Q: The target is a DUF3757 domain-containing protein from Ralstonia.

Target sequence: MRKSVTIMLVTLCSTAYAAIGTAGSTVDYCPKIADIQQTHSIYRANTNAGGEWLGIASSGSSGAIVQFDSAMIYPDQHGNAANATVGKCSYRLNSGMVDLRYQPGTTPEPRVSVTSPNVWERREGPFGLVFLECKQGDPQACKFTVNK

Starting minibinder sequence: SPNISKKDLRKLTKLAVEHAVDEEMEYLKVVGDILREMIAMMKKGSKKWKELKKELNEFEKEFKALAKFAKSPDPEILETIYEAVEALV

Structure prediction before any mutation:
């Protein structure tokens, strides 16, 4: 009886197949709007690598997500896009914007590889800051591979 | 709050820090653009030109420090911030 309950809990916890399915992908991307859950000013989505995208809209921003805007990734100090950090995935709201951050609180900072130069364009920002930008209509086109 | 874990508090704190860093970088960009326009109107080498260039150089140093942090946050700085926030809760 006690062993049957343990087996049933393991079986009912379809976490084994869900975890395996989730853990089997090292490619990640900006979440679809439909996959982003809003609670007040907090916006959340799961990542493929385990963990979550998380964003907080500023006091001047509110409402439902209406459109994906862009994604930003920082190459490393040598300009290497195979050892980059994720900046954000940015979405337009009914009023203003929200930026989703990749697995905040993870230490050390996750490193990623960008392998699709046609999707990720190198940009120069203020004071010569270099970043990679993805401005695709489909947020899932803004893909990166999570380094081990 | 008895319902918030230290792990969750650290996640929210890091998010707030990242947001604040991005806002400060945007502020420095906007003021830096204004300074560049003013410098372009000045005679090169004049006293005012040199003063504005010095100011722009200070904004650039601050921006670069924030950008370095945004790319790869210093764990010791984050830990200091986490401890300060945890002490308030």
């Amino acid at each position: 009886m006690r062993k049957s309950v343990t087996i049933m809990l393991v079986t009912l916890c379809s976490t084994a197949y869900a975890a395996i399915g989730t853990a089997g992908s090292t490619v990640d991307y900006c979440p679809k709007i439909a996959d982003i859950q809003q609670t007040h000013s907090i916006y959340r989505a799961n990542t493929n690598a385990g963990g979550e995208w998380l964003g907080i809209a500023s006091s001047g921003s509110s409402g439902a997500i209406v459109q994906f805007d862009s994604a930003m990734i920082y190459p490393d100090q040598h300009g290497n896009a195979a050892n980059a950090t994720v900046g954000k995935c940015s979405y337009r709201l009914n009023s203003g914007m929200v930026d989703l951050r990749y697995q905040p609180g993870t230490t050390p900072e996750p490193r990623v590889s960008v392998t699709s130069p046609n999707v990720w364009e190198r940009r120069e920002g203020p004071f010569g800051l270099v970043f990679l930008e993805c401005k695709q209509g489909d947020p899932q086109a803004c893909k990166f591979t999570v380094n081990k | 709050s008895p319902n918030i874990s230290k792990k969750d508090l650290r996640k929210l704190t890091k998010l707030a820090v990242e947001h604040a860093v991005d806002e400060e970088m945007e502020y420095l960009k906007v003021v830096g653009d204004i300074l560049r326009e003013m410098i372009a109107m000045m005679k090169k080498g004049s006293k005012k030109w040199k003063e504005l260039k010095k100011e722009l150089n200070e904004f650039e140093k601050e921006f670069k420090a924030l950008a370095k942090f945004a790319k790869s946050p210093d764990p010791e700085i984050l830990e200091t911030i986490y401890e300060a926030v945890e002490a308030l809760v």

A: All structures and binding outcomes here are computed predictions, not measurements.

Q: Following L56R, how does the binder compare with its parent, the best design so far?

A: It is predicted to bind comparably, so the parent stays. Binder Leu56, on helix 2, rests against target Phe127, and arginine does too. The carbon stretch of arginine's side chain can probably stand in for leucine against the ring.

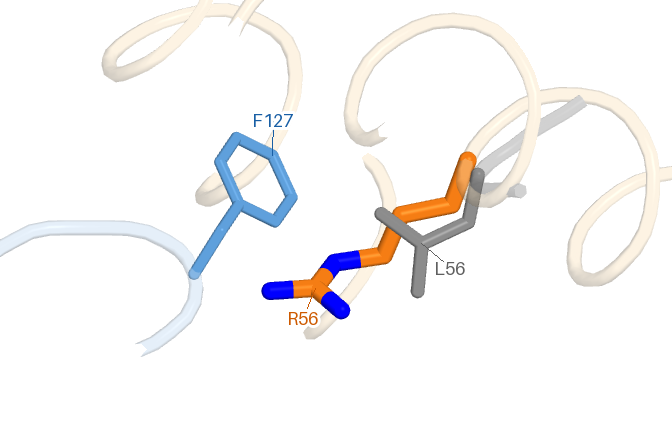
L56R beside target Phe127, with the old side chain gray, the new one orange and the target residue blue. Throughout, dashed lines are the polar contacts of just the one model drawn; a bond that most other predictions lack is treated as absent in the text.

Q: Would E23D+A70S be worth keeping?

A: No, predicted binding declines. In the parent, Glu23 has no lasting target contact and Ala70 only grazes target Tyr74. The candidate has no reliable bound position, and those sparse contacts neither explain the loss nor single out a swap.

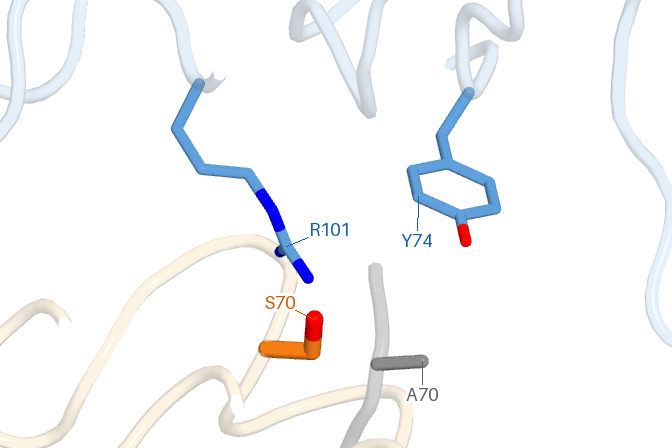
A70S with target Tyr74 and Arg101.

Q: Does F63I weaken or strengthen the binder's grip?

A: It weakens the predicted grip. Binder Phe63, on helix 2, nestles against target Pro126, Phe127 and Leu129. With isoleucine, the binder's placement becomes uncertain. A smaller, branched side chain probably cannot cover this hydrophobic patch as a flat ring does.

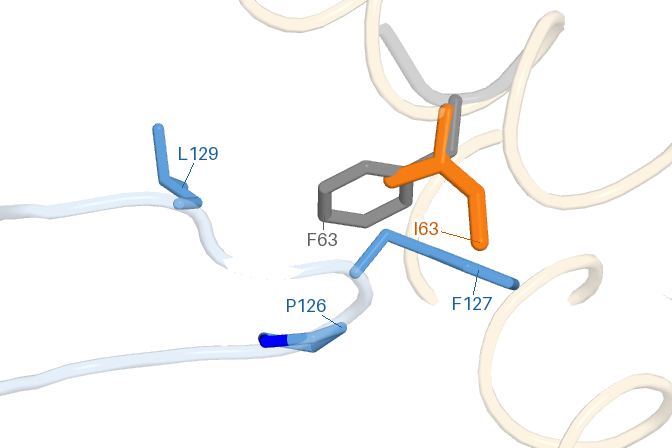
F63I overlaid on the parent's pose, with target Pro126, Phe127 and Leu129.

Q: How does D22H+F63Y compare with the parent?

A: It is predicted to bind worse. Binder Asp22, on helix 1, forms salt bridges with target Lys88 and Arg101, and histidine lacks the charge for them. Tyrosine adds a hydroxyl to the ring facing the hydrophobic patch. Either could hurt, and no dependable complex emerges.

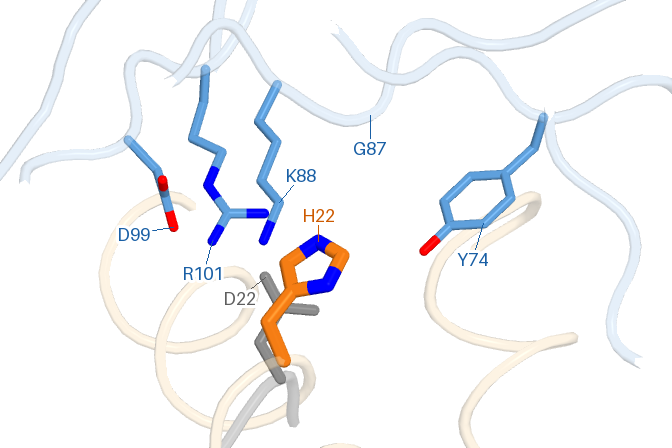
D22H overlaid on the parent's pose, with target Lys88, Asp99 and Arg101.

Q: Would D22A alone be worth adopting?

A: No, binding is expected to decline. Alanine cannot pair with target Lys88 or Arg101, and the candidate's position is unsettled. Those salt bridges apparently outweigh any repulsion between binder Asp22 and nearby target Asp99.

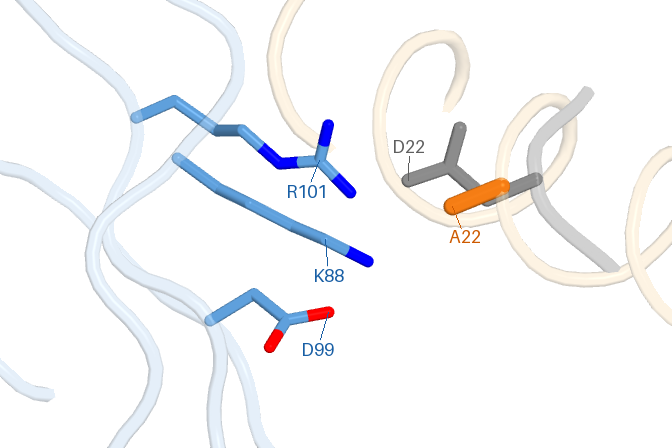
D22A overlaid on the parent's pose, with target Lys88, Asp99 and Arg101.

Q: Does K14I+A70G loosen or tighten the hold?

A: It loosens the modelled hold. Binder Lys14 lies against target Pro104 and forms a salt bridge with target Glu109, which isoleucine cannot make. Glycine at position 70 may also destabilize helix 2. The candidate cannot be placed reliably, and the two effects cannot be separated.

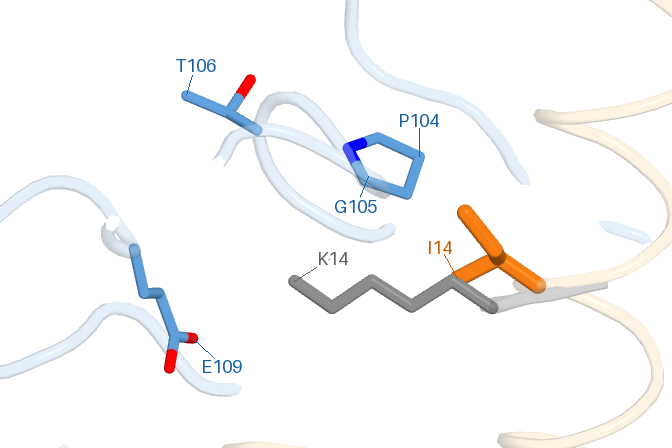
K14I with target Pro104, Gly105, Thr106 and Glu109.

Q: Following D8E, how does the binder compare with the parent?

A: It is predicted to bind far better and becomes the parent. Binder Asp8, on helix 1, has no consistent partner, whereas Glu8 forms a salt bridge with target Arg44. The extra methylene probably supplies the reach, though it also brings the acid near target Glu52. Binder Lys14 gains contact with target Gly105 too.

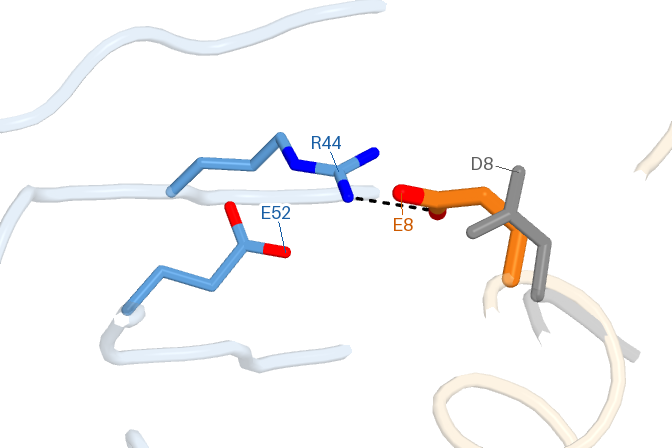
D8E with target Arg44 and Glu52.

Q: Would K11R be worth keeping?

A: No, predicted binding falls sharply. Binder Lys11 forms a salt bridge with target Glu52 despite sitting near target Arg44. Arginine only brushes target Glu52, Leu54 and Pro104. The charge is unchanged, so its broader tip may fit this spot poorly.

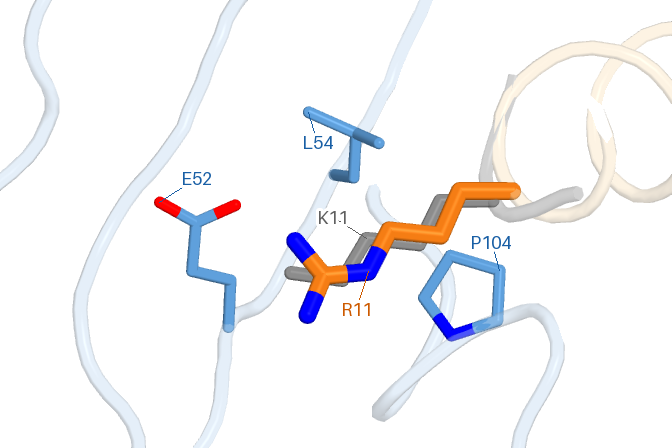
K11R with target Glu52, Leu54 and Pro104.

Q: Does K11W+P73R weaken or strengthen the grip?

A: It greatly weakens the computed grip. Tryptophan replaces the charge that pairs with target Glu52 with a bulky ring, while arginine replaces a binder loop proline resting on target Glu109. No trustworthy arrangement results, and either swap could contribute.

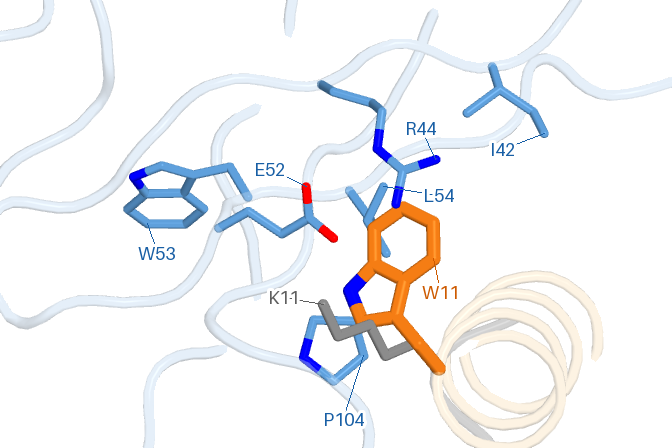
K11W overlaid on the parent's pose, with target Arg44, Glu52, Leu54 and Pro104.

Q: How does F63L compare with the parent?

A: It is predicted to bind far worse. Like isoleucine, leucine leaves the binding position in doubt. Hydrophobicity alone seems insufficient against target Pro126, Phe127 and Leu129; an aromatic face can pack against both proline and another ring.

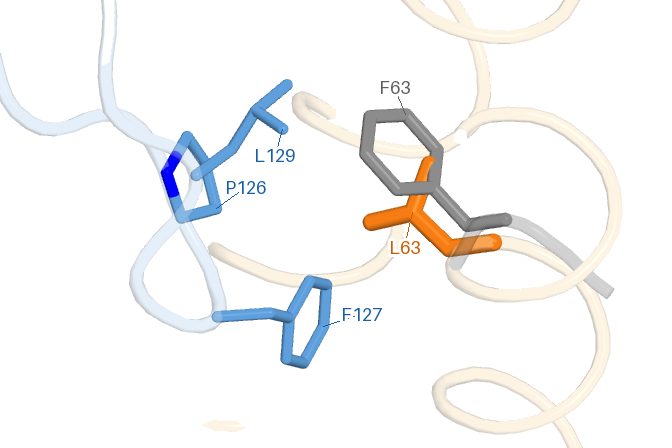
F63L with target Pro126, Phe127 and Leu129.

Q: Would K11D+K71Y be worth adopting?

A: No, expected binding drops steeply. Binder Asp11 would set a negative charge against target Glu52, where lysine attracts it. Binder Lys71 lies along target Tyr74 and makes a backbone hydrogen bond to target Thr85, a fit tyrosine might disturb. The candidate has no convincing placement, and neither swap is isolated.

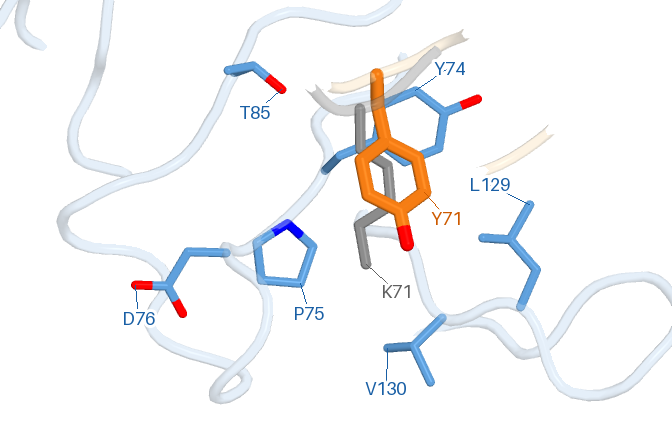
K71Y overlaid on the parent's pose, with target Tyr74, Thr85 and their neighbours.

Q: Does H19D loosen or tighten the hold?

A: It tightens the predicted hold, and joins D8E in the parent. Binder His19, on helix 1, touches target Ser58, while Asp19 forms a salt bridge with target Arg101, already a partner of binder Asp22. A second acid at this arginine seems worth the closeness to target Asp99.

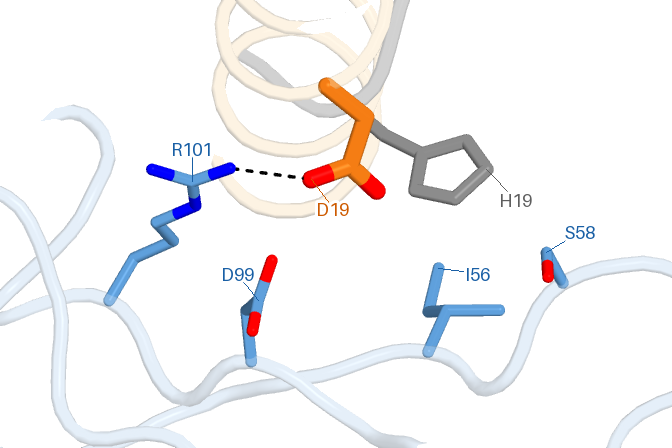
H19D with target Ile56, Ser58, Asp99 and Arg101.

Q: Following K29Y, how does the binder compare with the parent?

A: It is predicted to bind far worse. Binder Lys29, on helix 1, leans on target Pro126, and tyrosine keeps that contact. The contacts do not explain this loss.

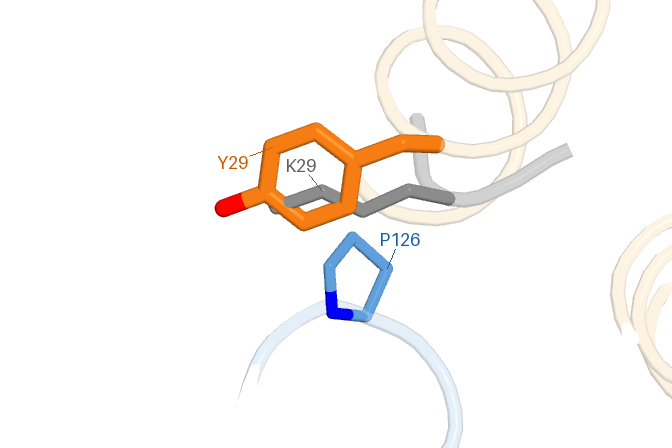
K29Y with target Pro126.

Q: Would L12K be worth keeping?

A: No, modelled binding declines severely. Binder Leu12 sits against Ile56 on a target strand, and with lysine the complex becomes uncertain. Placing a charge against this nonpolar surface probably costs it water without supplying a partner.

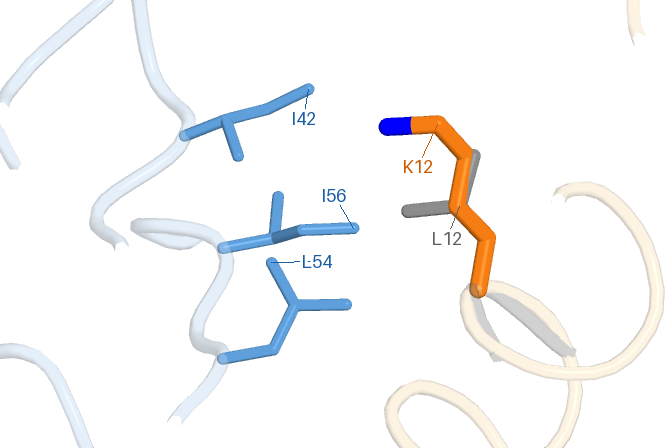
L12K overlaid on the parent's pose, with target Ile42, Leu54 and Ile56.

Q: Does D22A+F59K weaken or strengthen the grip?

A: It weakens the predicted grip. Binder Ala22 loses the salt bridges to target Lys88 and Arg101, only skimming the latter. Binder position 59, on helix 2, hardly meets target Phe127 with either side chain. The lost bridges are the likely cause, since D22A also hurts alone in an earlier parent.

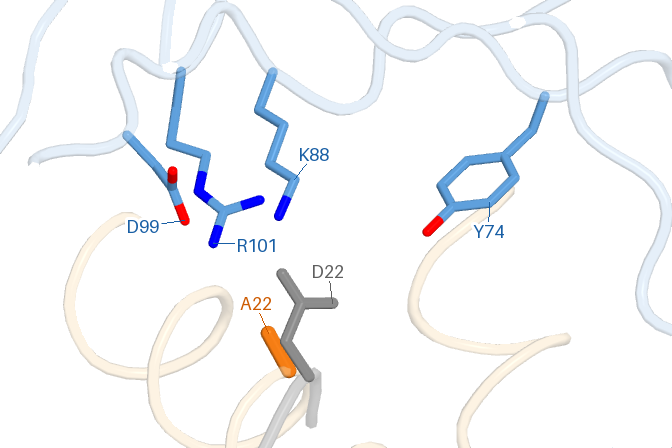
D22A with target Tyr74, Lys88, Asp99 and Arg101.

Q: How does E18L+F59K compare with the parent?

A: It is predicted to bind better, and both swaps carry forward. Binder Leu18 lies against target Arg101 as Glu18 does, but without a negative charge near target Glu109. Binder position 59 still only grazes target Phe127.

The binder also shifts. Its Lys11 reaches target Gly105, its Leu12 reaches target Ile42, and its Lys14 hydrogen bonds to the backbone of target Pro104, while its Ser72 loses a hydrogen bond to target Arg111. Relief of repulsion is plausible, but neither swap appears alone, so the gain belongs to the pair.

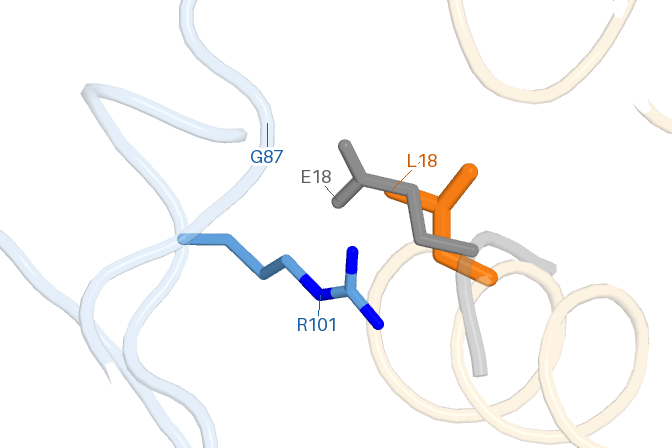
E18L with target Gly87 and Arg101.

Q: Would L12M+L56E be worth adopting?

A: Not especially; predicted binding barely changes, and the parent stays. Binder Met12 keeps leucine's contacts with target Ile42 and Ile56 and adds target Leu54, which binder Lys11 now meets too. Binder Glu56 largely gives up the contact with target Phe127. The swaps may each be neutral, or they may cancel.

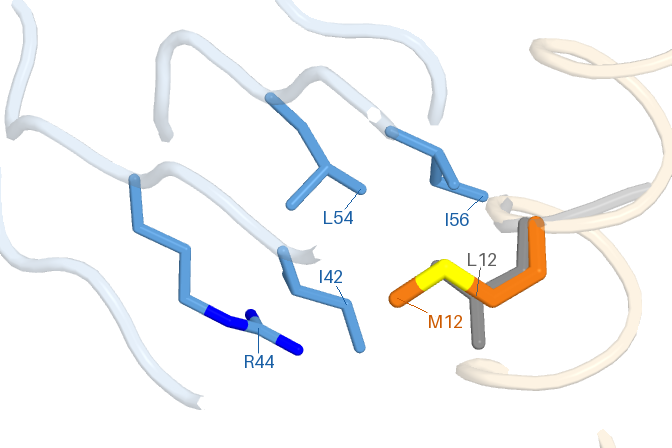
L12M with target Ile42, Arg44, Leu54 and Ile56.

Q: Which design ranks best overall?

A: The one carrying D8E+E18L+H19D+F59K. It is predicted to bind far better than the start, with a confidently modelled interface.

Final sequence: SPNISKKELRKLTKLAVLDAVDEEMEYLKVVGDILREMIAMMKKGSKKWKELKKELNEKEKEFKALAKFAKSPDPEILETIYEAVEALV

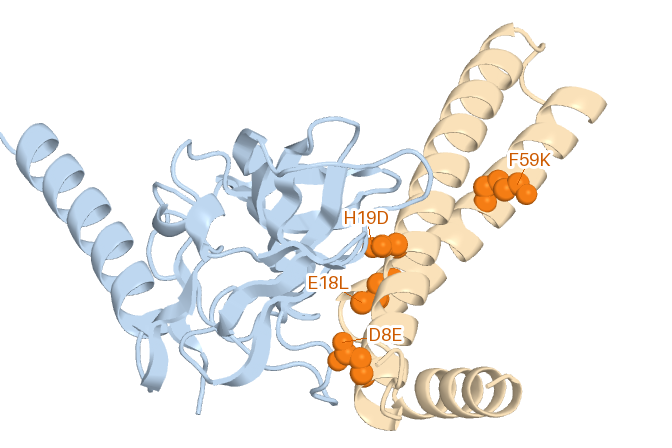
The whole final complex, with the target pale blue, the binder pale orange and side chains that differ from the start as orange spheres.

Q: What does this target want from a binder?

A: On binder helix 1, the predictions favor well-placed charges: Glu8 to reach target Arg44, Lys11 for target Glu52, and Asp19 and Asp22 around target Arg101, with Asp22 also serving target Lys88. Binder Lys14 pairs with target Glu109, though no single swap establishes its value.

Between these charges, they favor nonpolar side chains. Binder position 12 suits leucine, or perhaps methionine, against target Ile42 and Ile56. Binder Leu15, never varied, covers the target strand from Leu54 to Ile56, and binder Leu18 is favored together with Lys59. On helix 2, the preference is for Phe63 against target Pro126, Phe127 and Leu129, while binder position 56 is more forgiving.

In the binder, the predictions argue against removing the acid at 22, or placing lysine at 12, tyrosine at 29, or leucine or isoleucine at 63. Even swaps that preserve charge deserve care: D8E greatly improves predicted binding and K11R greatly reduces it, suggesting that reach and shape matter alongside charge.